Q: The target is a leucine-rich repeat domain-containing protein from Acholeplasmataceae: MGLKYKATKDGITITGYDGKIIDLVIPDAIDGIPVVAIDDHAFKYCYSLKSIKFPNSITKIGNYAFFFCLDLEEIKLPMNLKSVGDYAFMNVSKVEYIVIPKSVEDVGVYSFAFHSIYGIMKKIFLERKRVPKGWKSWHFDNVFVYLKDRWEYDENGIPVVKWMNEEEAYSFLEENKRL

The starting minibinder is: SAMERFAKAFIKILKKLIDDDDEENKKELEELEERLDEIISSGGEVDEDALIKALNKMKKLQKKIFIKKMEKRLQ

Backbone model:
Amino acid sequence: MGLKYKATKDGITITGYDGKIIDLVIPDAIDGIPVVAIDDHAFKYCYSLKSIKFPNSITKIGNYAFFFCLDLEEIKLPMNLKSVGDYAFMNVSKVEYIVIPKSVEDVGVYSFAFHSIYGIMKKIFLERKRVPKGWKSWHFDNVFVYLKDRWEYDENGIPVVKWMNEEEAYSFLEENKRL
Amino acid sequence: SAMERFAKAFIKILKKLIDDDDEENKKELEELEERLDEIISSGGEVDEDALIKALNKMKKLQKKIFIKKMEKRLQ
Repeated sequence: MGLKYKATKDGITITGYDGKIIDLVIPDAIDGIPVVAIDDHAFKYCYSLKSIKFPNSITKIGNYAFFFCLDLEEIKLPMNLKSVGDYAFMNVSKVEYIVIPKSVEDVGVYSFAFHSIYGIMKKIFLERKRVPKGWKSWHFDNVFVYLKDRWEYDENGIPVVKWMNEEEAYSFLEENKRL
Repeated sequence: SAMERFAKAFIKILKKLIDDDDEENKKELEELEERLDEIISSGGEVDEDALIKALNKMKKLQKKIFIKKMEKRLQ
């Protein structure tokens, strides 16, 4: 296995992968020690990565961790995630949406700048009804952001935007101008 | 480089999205394109931080364009 990692006082931190990786399942523990983080730059410029599965033990994703993972198709953030670093998911251009779990407390500069060149606005679904204090609008200035009241999970766990009348649509657009 | 090719493709997409009568965003796009050309043609190693900043400005411009288009549809 080419998975790179280091042990810290808090648990295992993934630092990258040796060789080409297309589909990665990160284990929940290595040698009985929980995997708790993805390190800074761990998969920066990992052009071959198409899918990754995170264990629920991960609480931190580092700076530039998935920077320019151009082929990455889906991201399901772990439910206990606390922080996402600067530029962590910048230009994961095939990803259509990201759900940000309510557990997330800290986000970095442009951590979710994941636009594609297809001219379609990507979506961020917050599991919170408000953007937390300290989150700056430039984290979201390249996507449409849906606060929890504007979307729901369907029966397969996929986020779906609720229908909006004209007044709700104007309100949504005003929210996104300020974000 | 992949980042440079991505940036150039992004400019092309933004040009297609901007309405012909949207002079404000057209001007902003022209300024971004000039900045991108300066960054890429500086010779030697490309200033990665400058390229990242330009890309993020393009993404912000894309959002402004989309919001303006959606507001027109609601009117």

A: All structures and outcomes discussed here are computed predictions, plausible but unconfirmed by measurement.

Q: Is the binder mutant I52L better, worse or the same at binding the target?

A: Worse, by prediction. I52, on the binder's third helix, rests against the target's F67, Y87 and M90, while the mutant has no reliable pose. Leucine is similarly hydrophobic, so side-chain shape may matter here.

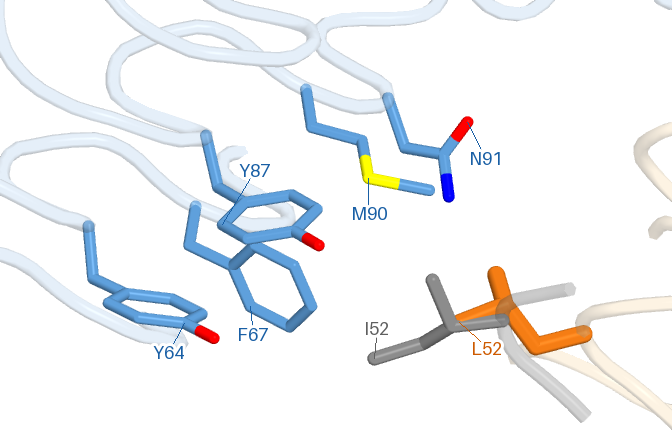
I52L near target F67, Y87 and M90, with the old side chain gray, the new one orange and target residues blue. The close-ups each come from a single predicted structure, whose polar contacts are dashed; a bond that most other predictions lack is treated as absent in the text.

Q: Does E71I make the binder less sticky?

A: No, it is predicted to be about as sticky, so E71 stays. Glutamate forms a salt bridge with target K177 but sits near the like-charged E174. Isoleucine instead touches target Y170 and L173, apparently an even trade.

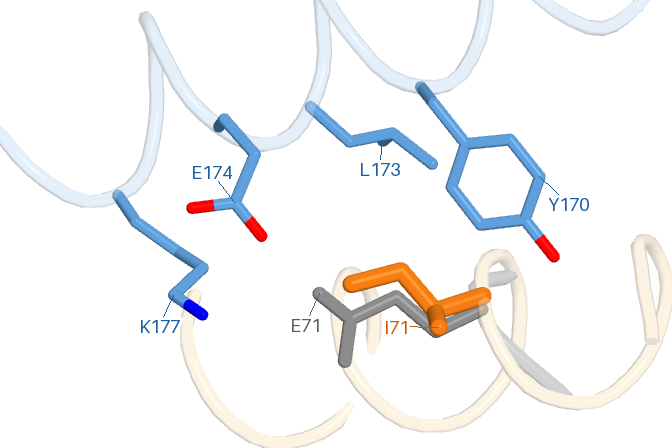
E71I with target Y170, L173, E174 and K177.

Q: What is the expected outcome of N56D/E71D?

A: Probably diminished binding. Binder N56 lies against target M90 and Y110, and E71 pairs with target K177. With two aspartates, the binder's placement becomes uncertain, and neither swap can be blamed alone.

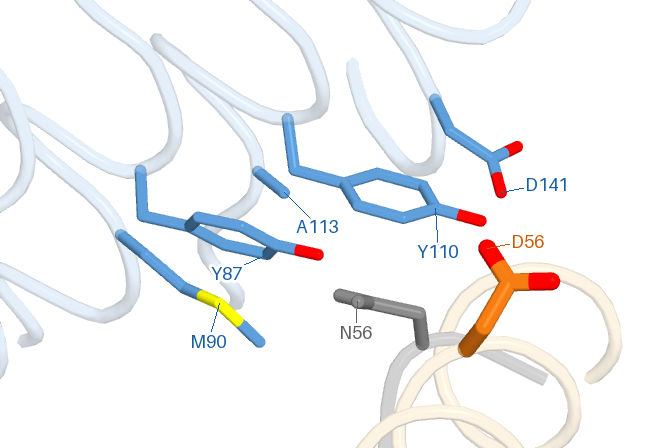
N56D with target Y87, M90, Y110 and D141.

Q: How would you classify the effect of Q62E/L74W on affinity?

A: Affinity-reducing, as modelled. In the parent sequence, the best design so far, Q62 touches target M121 and L74 meets target A169 and Y170. The mutant has no dependable pose to show which swap hurts.

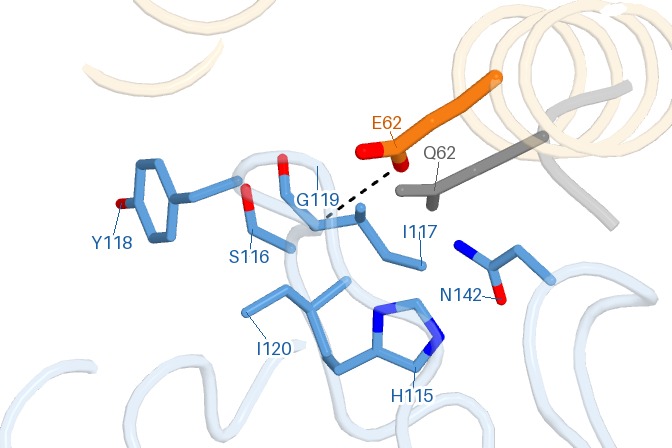
Q62E beside the target loop from H115 to I120.

Q: What is the predicted consequence of K60M?

A: Decline. Binder K60 lies against target D141. Losing a positive charge beside that acid might matter, but the mutant's contacts are too uncertain to explain the result.

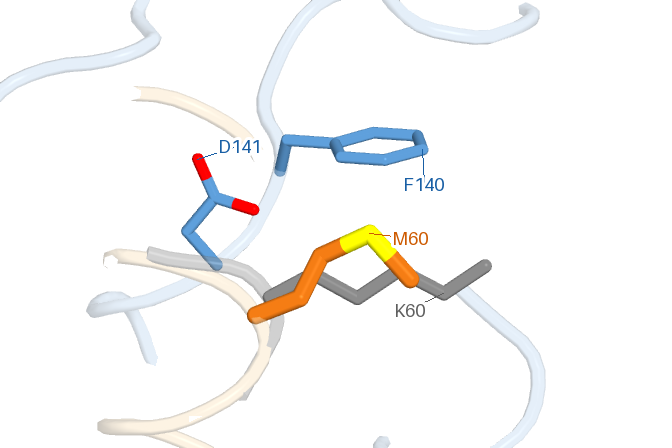
K60M with target F140 and D141.

Q: Is Q62F better than the parent sequence, worse or the same?

A: Predicted to be better, and it is carried forward. Glutamine touches only target M121, whereas phenylalanine also reaches H115, G119 and I120. Covering more of this loop plausibly helps. Elsewhere, binder F66 gives up target G119 and I120, and binder I67 gains target L173.

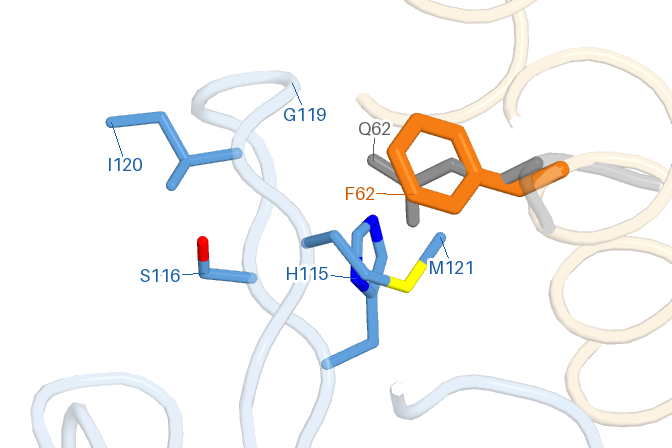
Q62F with target H115, G119, I120 and M121.

Q: With M70K, does the binder become less sticky?

A: Yes, far less in the prediction, so the parent sequence stands. M70 leans on target L173, and the mutant cannot be placed with confidence. In this background, a charge beside that leucine may be costly.

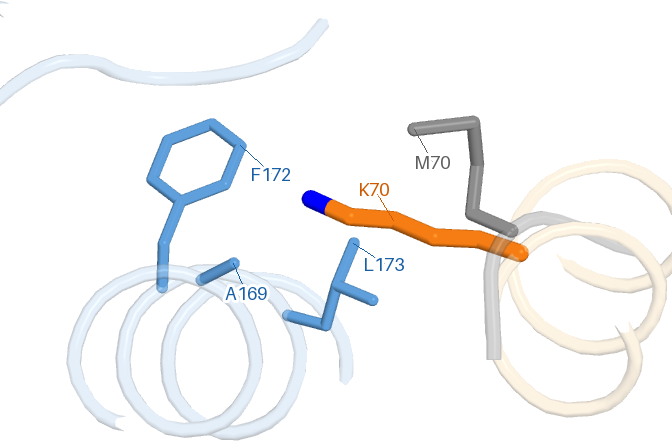
M70K laid onto the earlier design's pose, near target A169, F172 and L173.

Q: What should I expect from F62L/E71L?

A: Probably greatly diminished binding. The swaps remove both the ring lying against the target loop around I120 and the acid paired with target K177. No trustworthy pose emerges, and their effects cannot be separated.

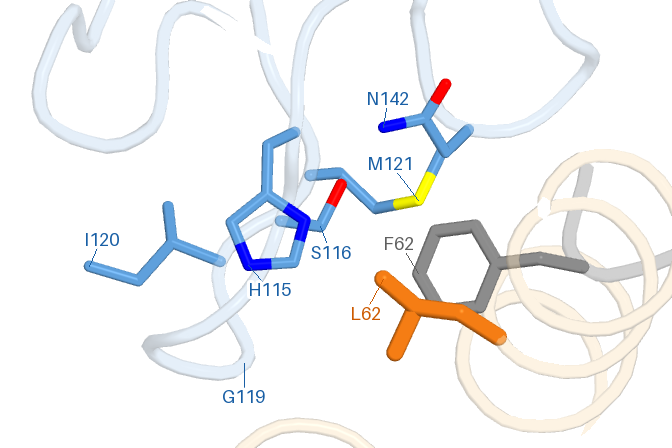
F62L with target H115, G119, I120 and M121.

Q: Is K59G affinity-enhancing, affinity-reducing or neutral?

A: Strongly affinity-enhancing, as computed, and it joins the parent sequence. Lysine hydrogen-bonds to target N91 and the A113 backbone, while glycine only grazes target H115, D141 and N142. Binder N56 gains a hydrogen bond to target H115, and binder F6 gains contact with target L70. Perhaps fitting a long, charged side chain here costs more than its hydrogen bonds repay.

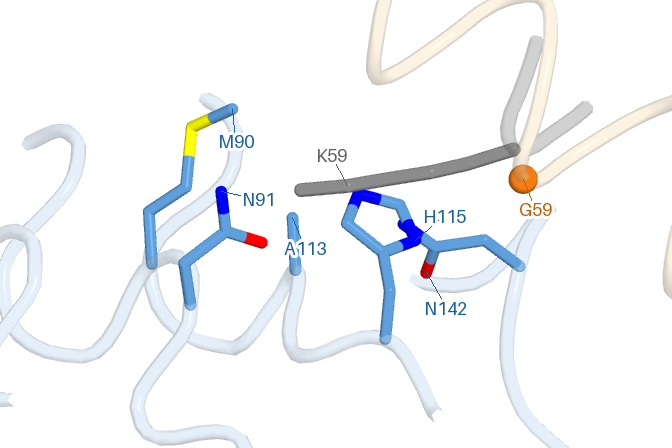
K59G with target N91, A113, H115 and N142.

Q: What effect is I52V predicted to have?

A: None, essentially, so I52 stays. Valine keeps the contacts with target F67, Y87 and M90. It branches at the beta carbon like isoleucine, which may explain why it is tolerated where leucine is not.

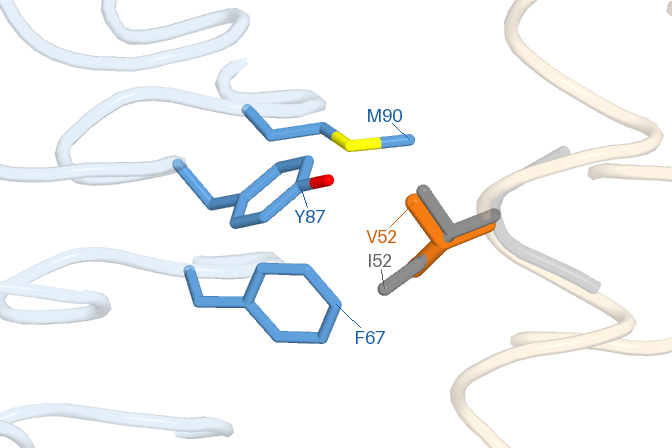
I52V with target F67, Y87 and M90.

Q: Does K60Y/M70G bind better, worse or the same?

A: About the same, by prediction, and neither swap is kept. Tyrosine still meets target D141, so a positive charge at binder position 60 seems dispensable here. Glycine gives up methionine's packing against target F144 and only brushes L173. The swaps could each be harmless or could offset one another.

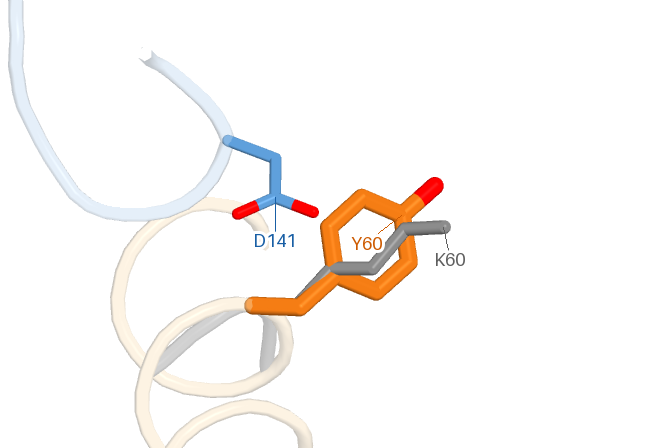
K60Y with target D141.

Q: Does E48L cost the binder any stickiness?

A: No, it is modelled as about equally sticky, and E48 remains. Leucine keeps contact with target F67 but loses the salt bridge to K44 and the hydrogen bond to Y45. Those polar links may add little, since water competes for such partners.

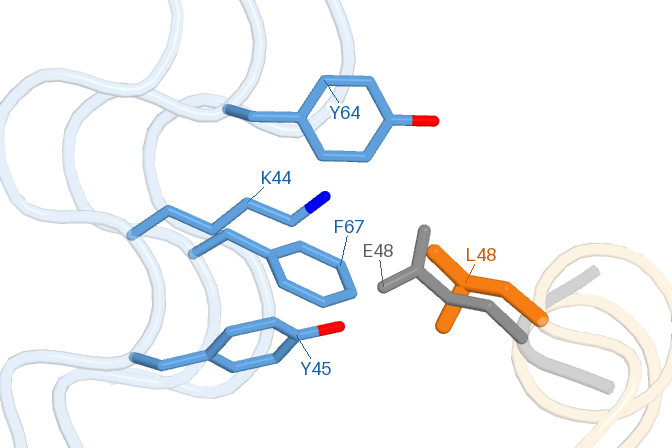
E48L with target K44, Y45, Y64 and F67.

Q: What is the expected outcome of F62H/M70K?

A: Probably improved binding, and both swaps enter the parent sequence. Histidine keeps target M121 but releases G119 and I120, while binder F66 picks up I120. Lysine lies against target F144 and L173 as methionine does, presumably through its hydrocarbon stem. M70K alone is strongly unfavorable in the earlier background, so its effect seems to depend on context, here G59 and H62. The contacts do not clearly explain the gain.

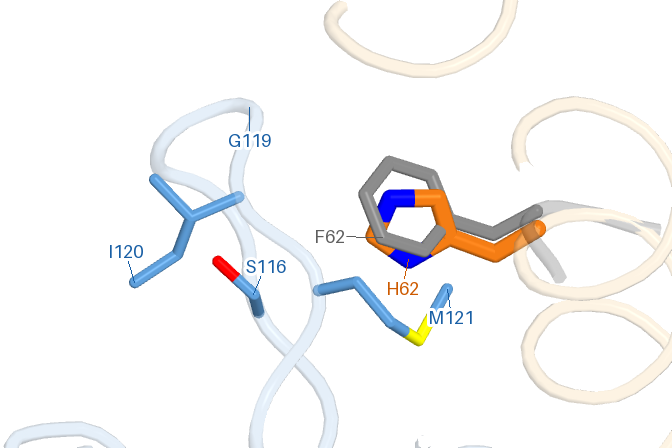
F62H with target S116, G119, I120 and M121.

Q: How would you classify F6V?

A: Sharply affinity-reducing, in the prediction. F6, on the binder's first helix, spans target L70, N91, S93, H115 and I117. Valine reaches only target F68 and L70, and binder F10 loses target I117. The smaller side chain probably cannot bridge this broad patch.

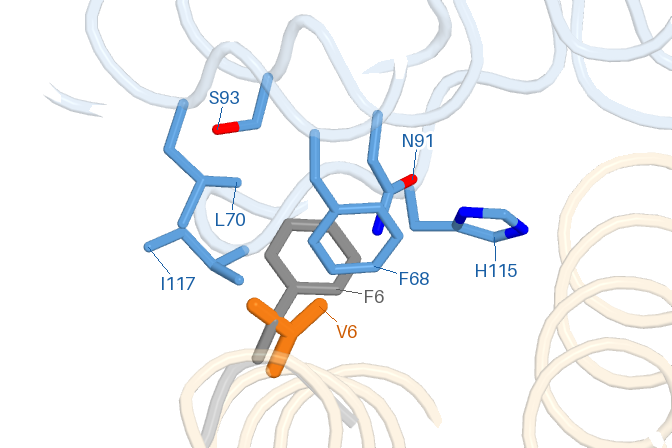
F6V with target F68, L70, N91, S93, H115 and I117.

Q: Briefly, what is the predicted consequence of I52V/L55Q?

A: Steep decline. Valine preserves the contacts of I52. Glutamine trades leucine's packing against target F68 and M90 for a hydrogen bond to N91, and binder F10 and F66 lose target I117 and I120, respectively. Since I52V alone is neutral in an earlier parent sequence, a polar group at position 55 is the likelier cause.

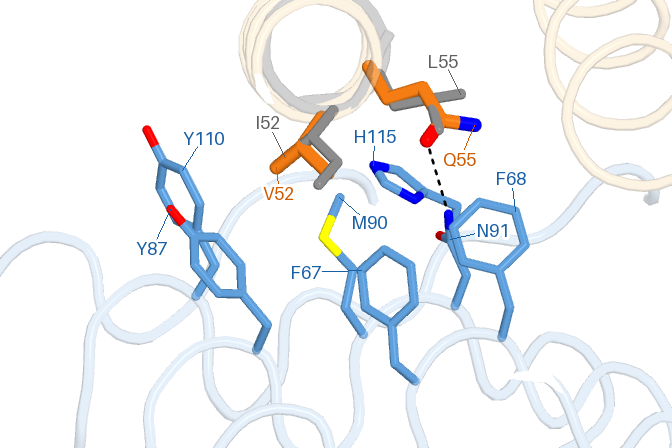
I52V/L55Q with target F67, F68, Y87, M90 and N91.

Q: Which design comes out best overall?

A: The one carrying K59G/Q62H/M70K relative to the start, with a confidently modelled interface and far better predicted binding: SAMERFAKAFIKILKKLIDDDDEENKKELEELEERLDEIISSGGEVDEDALIKALNKMGKLHKKIFIKKKEKRLQ

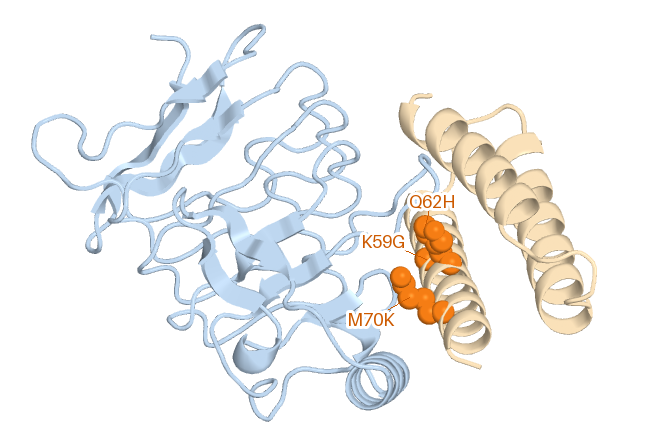
The final complex, with the target pale blue, the binder pale orange and side chains that differ from the start as orange spheres.

Q: What does this target want from a binder?

A: The predictions favor hydrophobic side chains against the target's loops: a large ring at binder position 6, a beta-branched residue at 52 and probably leucine at 55. At 59, they strongly prefer glycine to lysine. At 62, they favor a ring against target M121, either phenylalanine or, together with K70, histidine.

Binder K63 hydrogen-bonds to target F140, V143 and N176, while binder F66 and I67 flank target F144, though no swap tests these three positions. Salt bridges from binder positions 48 and 71 appear replaceable by hydrophobic contact.

The predictions argue against valine at 6, leucine at 52 and probably glutamine at 55. Methionine at 60 and lysine at 70 fare poorly as lone swaps, and new acids at 56 and 62 are suspect, though seen only alongside other changes.